Single replacements in a minibinder against bacterial NADH-quinone oxidoreductase subunit C

Target sequence: MTVAEILKKEFPESFISEHHDYGDETVFIQKSNIVTVMRFLKYDARTSFEQLLDLCGVDYQGETPRFEVVYHLYSLSKKKRLRIRVKVDETDLKINTIIPVWEIADWFEREAWDMYGIYFEGHPNLKRLLTWEGFVGHPLRKDYPVNKRQPIPEPLDIV

Starting binder sequence: GELLFIIEFYYKGKLLNIRKYYIDDNGKWYRTYEIFPYDDDYYDYIEPKFVYDENSDYFYLLRR

A model of the two together, with the target as the first chain:
Amino acid sequence: MTVAEILKKEFPESFISEHHDYGDETVFIQKSNIVTVMRFLKYDARTSFEQLLDLCGVDYQGETPRFEVVYHLYSLSKKKRLRIRVKVDETDLKINTIIPVWEIADWFEREAWDMYGIYFEGHPNLKRLLTWEGFVGHPLRKDYPVNKRQPIPEPLDIV
Amino acid sequence: GELLFIIEFYYKGKLLNIRKYYIDDNGKWYRTYEIFPYDDDYYDYIEPKFVYDENSDYFYLLRR
């Protein structure tokens, strides 16, 4: 069984759709049960996704729902990649933290909050990761104003 | 584009993810990233760590 077939059977009300574009299995899941689905993906013997490789926000300006959170999972034991896509509507721009499943989500969720304004409920310290106190807006949003620079505070490390 | 930030994420002492954030001449932000799963194709990269927590499986380094 594919991971999509397992999720469709085990979580029929959370499962939305699947595709295999670009060679990776991708599954769309409802946001409302995300922690339960993710815990299943990590610990069930058929899936065993030990690693969260990446978590990022995406802005599909012009669409409803406008935003997504995209999760890249990897199973070391099965040598398998999985992409999970979760739509998050602009009028209710929040989703539960998955830190209880993978602690590294802490930093990724703060980046998504900082860059897109996606709120992660239950995050113990949800604050900007890259931008600074007094920064206005969310700079990876597609409608973030062009030709605007906000002064960076005095630099301590410059790359 | 002008490089603004580099952030490196580590898991179990290995580099997992690098993200770089840029601003173009129009003031539009964009990012690039590179992901390094746990397999043998990851080549050696030696970088002093800025932040380390011996009680955690993960940490990050941020340059501004």

The site on subunit C combines acidic and hydrophobic surfaces. Binder Arg19 forms salt bridges with target Asp54 and Glu111, and binder Tyr21 and Arg31 also engage that glutamate. Binder Phe9 rests against target Trp107 and Phe108, while binder Trp29 meets a patch around target Phe135. All structures and binding outcomes here are computational estimates, and none has been measured. Each variant makes one replacement in the parent, the best design so far.

(1) Against the parent, Y58K likely ties on predicted binding. Neither tyrosine nor lysine at this loop position holds a stable contact with the target. The pose shifts and binder Phe5 leaves target Leu130, at no evident cost. The parent is retained.

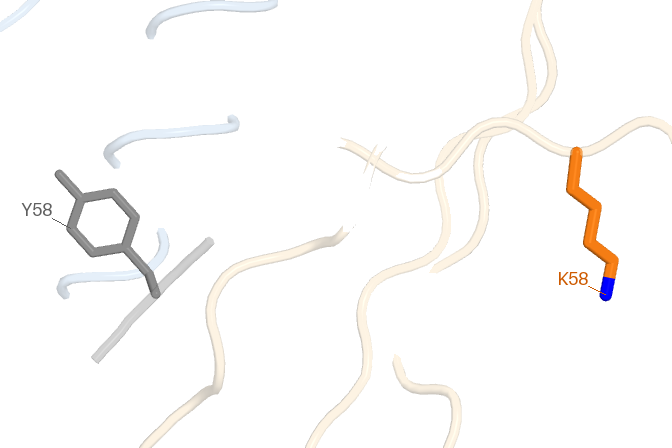
Y58K, with the old binder overlaid on the new pose, the old side chain gray and the new one orange; target residues, blue in close-ups, are too distant to appear. Only one of the repeated predictions is pictured each time, with dashes for its possible hydrogen bonds; the text follows the consensus of the predictions, so the two can differ.

(2) For the Y21N variant, predicted affinity declines. Binder Tyr21, on strand 2, hydrogen-bonds to target Glu111 and lies against target Met115 and Leu130. Asparagine is probably too small to do both, although the variant has no reliable pose to confirm this. Tyrosine stays.

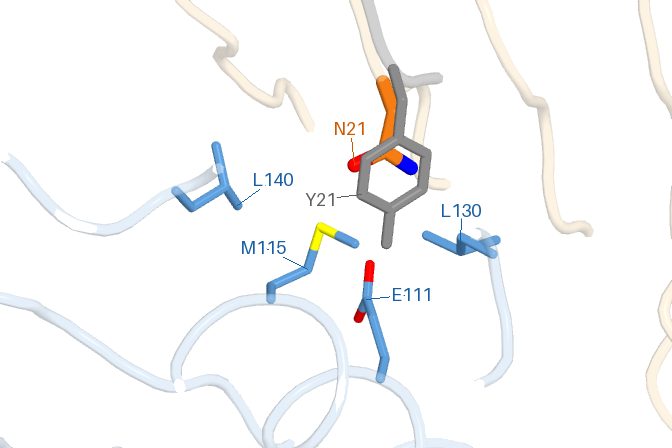
Y21N with target Glu111, Met115, Leu130 and Leu140.

(3) The Y33T variant is predicted to bind better and becomes the parent. Both side chains, on strand 3, only graze target Asp54. Elsewhere, binder Asn17, Tyr21 and Tyr38 gain contacts with target Phe108, Leu140 and Gln51, respectively, while binder Arg31 loses hydrogen bonds. Threonine suits β-strands, so the benefit may come indirectly from how the sheet settles.

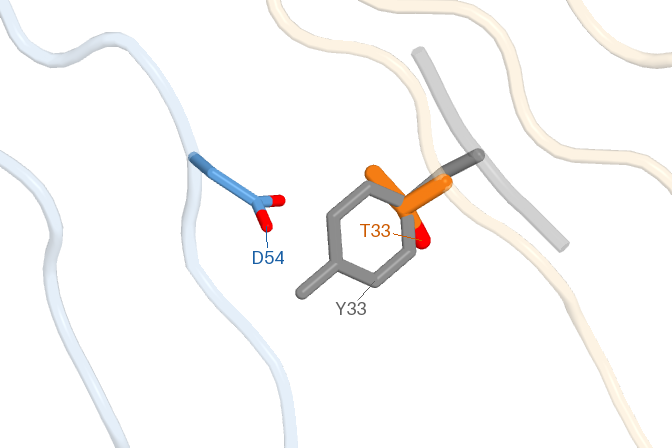
Y33T beside target Asp54.

(4) F59N likely wins on predicted binding and is carried forward. Neither residue at this loop position makes a lasting target contact. The pose shifts, bringing binder Trp29, Tyr42 and Tyr43 against target Tyr144, Glu50 and Ile104, respectively. This packing may outweigh the contacts lost in the move.

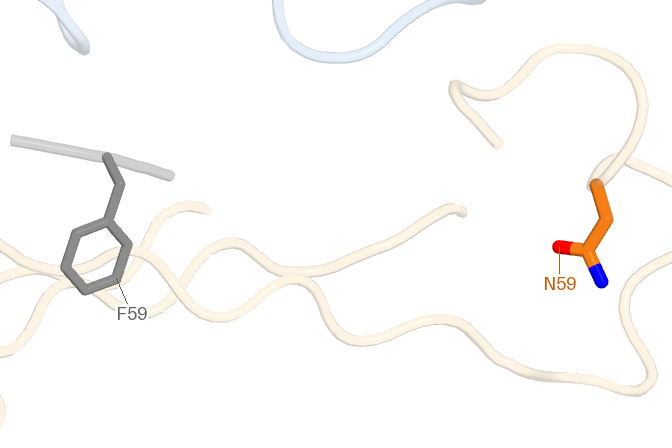
F59N, with the old binder overlaid on the new pose and no target residue near enough to draw.

(5) For the F9Y variant, computed affinity falls sharply. The ring, on strand 1, still meets target Trp107 and Phe108, and its new hydroxyl hydrogen-bonds to target Glu111. Binder Arg19, however, loses its packing against target Phe108. Burying a hydroxyl here may cost more than the bond repays, or disturb the neighbouring arginine. Phenylalanine stays.

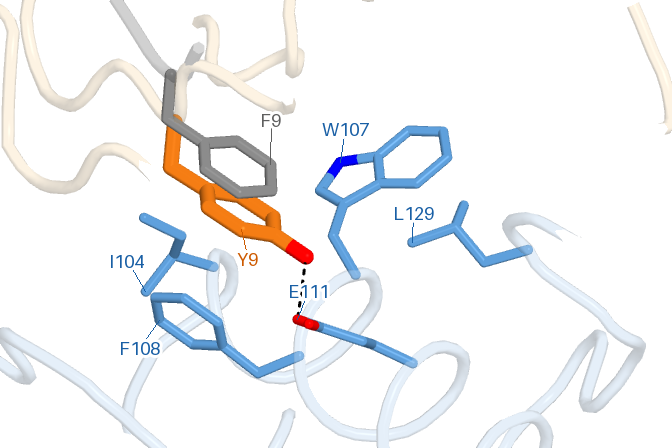
F9Y among target Ile104, Trp107, Phe108, Glu111 and Leu129.

(6) The R63K variant is predicted to bind far worse and is dropped. Binder Arg63, in a loop, hydrogen-bonds to the target backbone at Arg128 and Leu130, despite the like charges of target Arg110 and Lys127 nearby. Lysine merely brushes target Leu129, and binder Ile46 loses contacts with target Trp107 and Phe108. Since charge is preserved, arginine's shape and bonding capacity probably help seat this end of the chain.

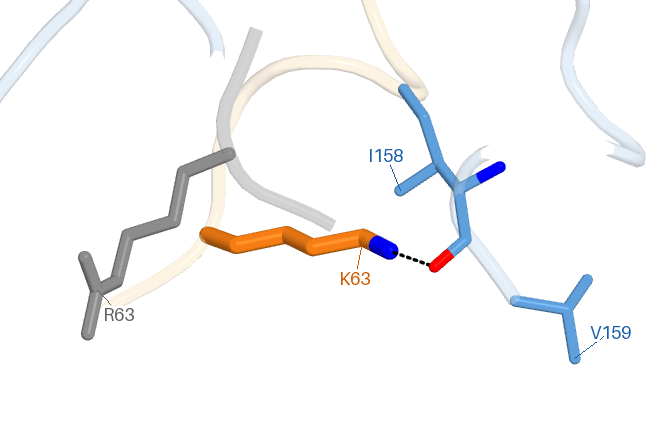
R63K near target Ile158 and Val159, with the old binder overlaid on the new pose.

(7) Against the parent, R31I likely loses on predicted binding. Isoleucine, on strand 3, preserves packing against target Leu140 but cannot reproduce arginine's salt bridge to target Glu111. The missing charge pair plausibly explains the decline, though binder Arg19 also loses contacts. The parent stands.

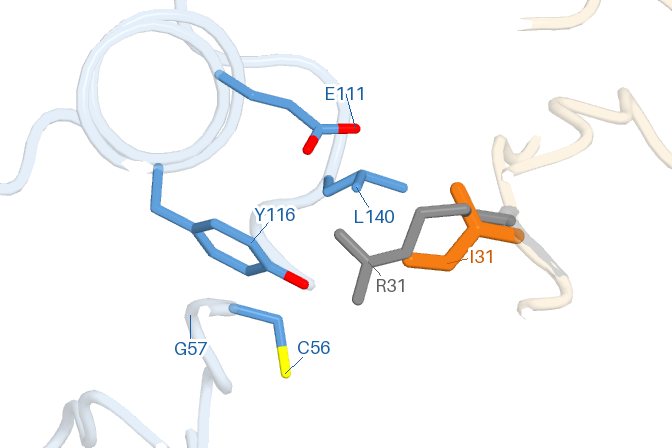
R31I with target Cys56, Gly57, Glu111, Tyr116 and Leu140.

(8) For the I46V variant, modelled affinity holds steady. The shorter loop residue gives up packing against target Trp107 and Phe108, but keeps its contact with target Ile104 and its backbone hydrogen bond to the tryptophan. Binder Asp39 gains a hydrogen bond to target Tyr74, which may compensate. Isoleucine is retained.

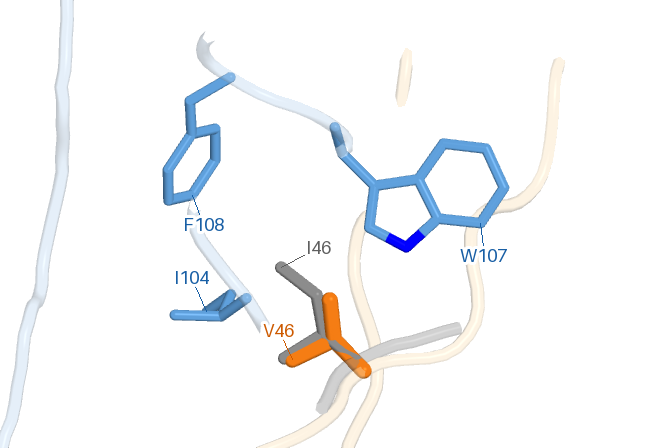
I46V beside target Ile104, Trp107 and Phe108.

(9) The Y42D variant is expected to bind worse and is set aside. Binder Tyr42, in a loop, hydrogen-bonds to target Lys42 and lies across that lysine and target Glu50 and Gln51. Aspartate keeps no stable contact. Although its charge complements lysine, it probably lacks the reach and surface of the ring.

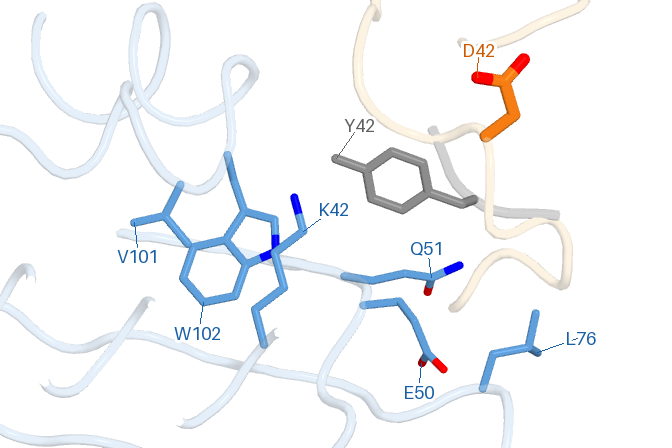
Y42D with nearby target residues, including Lys42, Glu50 and Gln51.

(10) Y21M likely loses on predicted binding by a wide margin and is not kept. Methionine preserves packing against target Met115 and Leu130 and adds target Leu140, but forfeits the hydrogen bond and packing with target Glu111. Binder Asn17 and Leu61 also lose hydrogen bonds. Together with Y21N, this suggests that the position needs both bulk and a polar tip that reaches the glutamate.

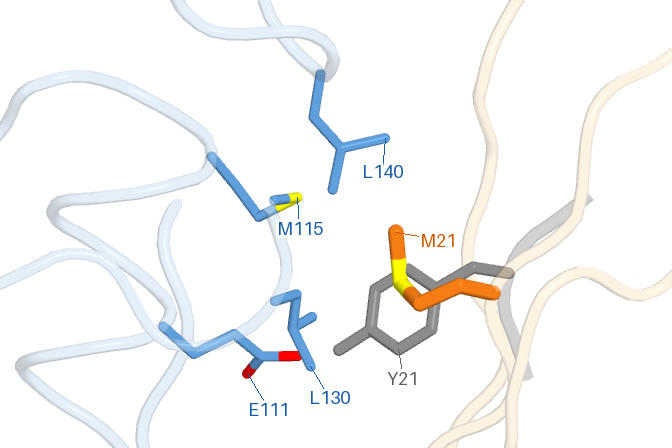
Y21M with target Glu111, Met115, Leu130 and Leu140.

(11) For the R31Y variant, predicted affinity declines steeply. Like isoleucine, tyrosine contacts target Leu140 but loses the salt bridge to target Glu111. Both results point to a need for positive charge, though the contacts do not clearly explain why tyrosine costs more. Arginine stays.

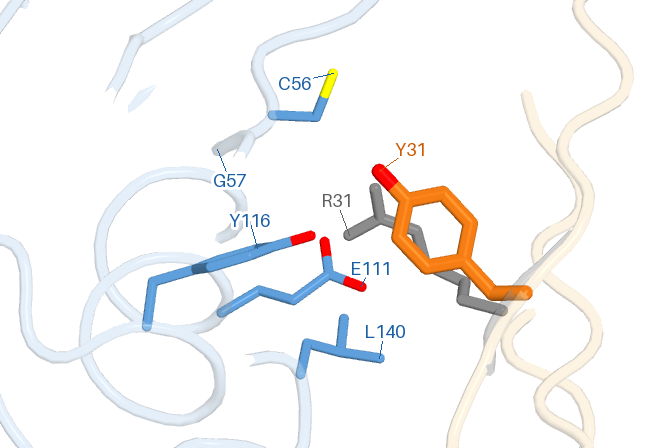
R31Y with target Cys56, Gly57, Glu111, Tyr116 and Leu140.

(12) The D41E variant is predicted to bind better and becomes the parent. Either acidic residue only skims target Gln51 and Leu76. In the same loop, however, binder Asp39 gains a salt bridge to target Lys79 and a hydrogen bond to target Tyr74, while farther off binder Tyr21 regains target Leu140. The longer side chain may help by repositioning the loop.

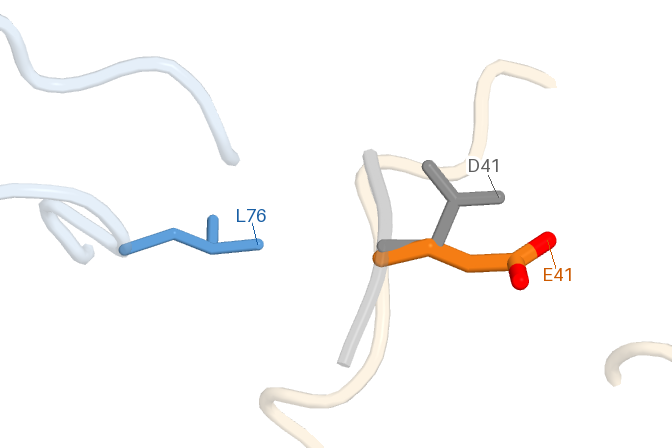
D41E beside target Leu76.

(13) Against the parent, R64H likely ties on predicted binding. The binder's C-terminal residue has no persistent target contact as either arginine or histidine, consistent with the lack of effect. The parent is unchanged.

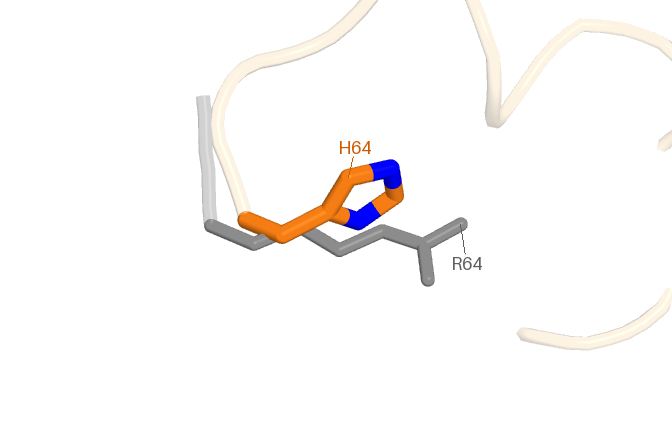
R64H, with no target residue near enough to draw.

(14) For the L61F variant, computed affinity holds steady. Leucine in this loop touches target Phe135 and Gln150 and shares a backbone hydrogen bond with target Trp132, whereas phenylalanine lies against target Leu130. Binder Arg63 also loses its bond to target Arg128. New contacts, including a salt bridge from binder Asp57 to target Arg149, may offset these losses. Leucine is retained.

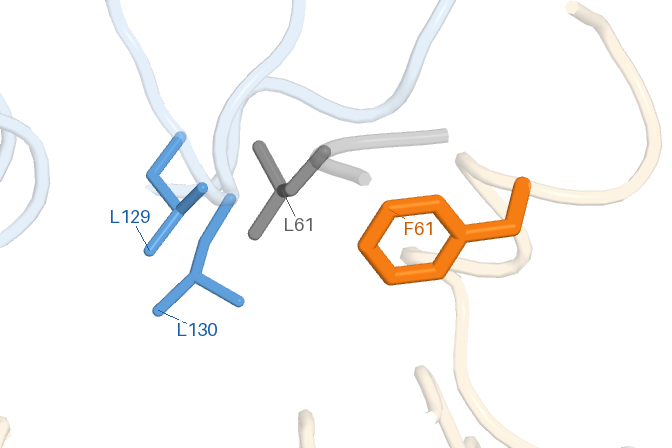
L61F near target Leu129 and Leu130, with the old binder overlaid on the new pose.

(15) The I7M variant is expected to bind about equally and is not adopted. On strand 1, methionine keeps isoleucine's contact with target Leu129 and extends to target Glu111 and Leu130. Binder Ile46 loses its backbone hydrogen bond to target Trp107, perhaps cancelling the added packing.

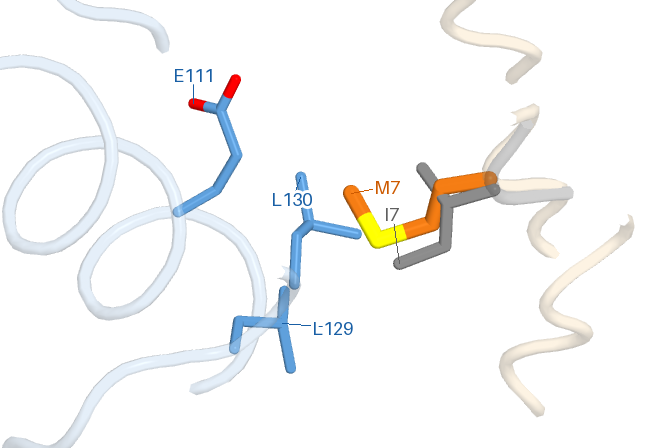
I7M with target Glu111, Leu129 and Leu130.

(16) Y45H likely ties with the parent on predicted binding. Either ring at this loop position makes only glancing contact with target Ile104, so the interface changes little. Tyrosine stays.

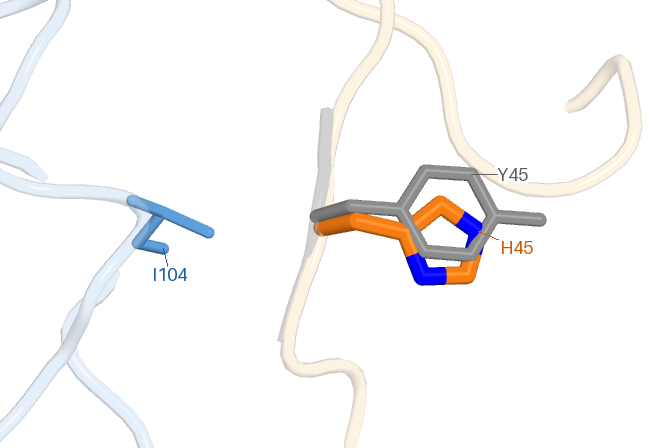
Y45H beside target Ile104.

The best design is variant 12, which carries Y33T, F59N and D41E. It is predicted to bind far better than the starting binder, and its interface is modelled with confidence.

Final binder sequence: GELLFIIEFYYKGKLLNIRKYYIDDNGKWYRTTEIFPYDDEYYDYIEPKFVYDENSDYNYLLRR

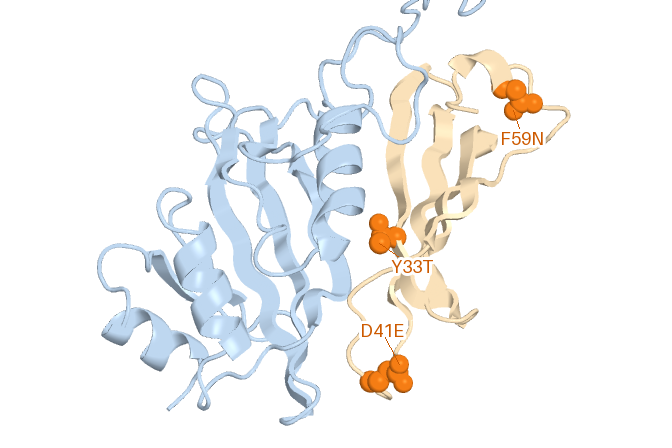
The final complex, with the target pale blue, the binder pale orange and the side chains from Y33T, F59N and D41E as orange spheres.

The predictions favor a binder that meets target Asp54 and Glu111 with arginines at positions 19 and 31 and tyrosine at 21, and covers target Trp107 and Phe108 with phenylalanine at 9. In the binder's loops, they favor tyrosine at 42 for packing and hydrogen bonding, and arginine at 63 against the target backbone. Binder Arg19, Trp29 and Asp39 are never replaced, so their roles rest on modelled contacts alone.

The predicted gains come from binder positions with little or no direct contact: threonine at 33, glutamate at 41 and asparagine at 59 appear to help other residues engage. Binder positions 7, 45, 46, 58, 61 and 64 tolerate the replacements tried. The predictions disfavor removing the charge at 31, giving up the tyrosine at 21 or 42, adding a hydroxyl at 9, or treating lysine as equivalent to arginine at 63.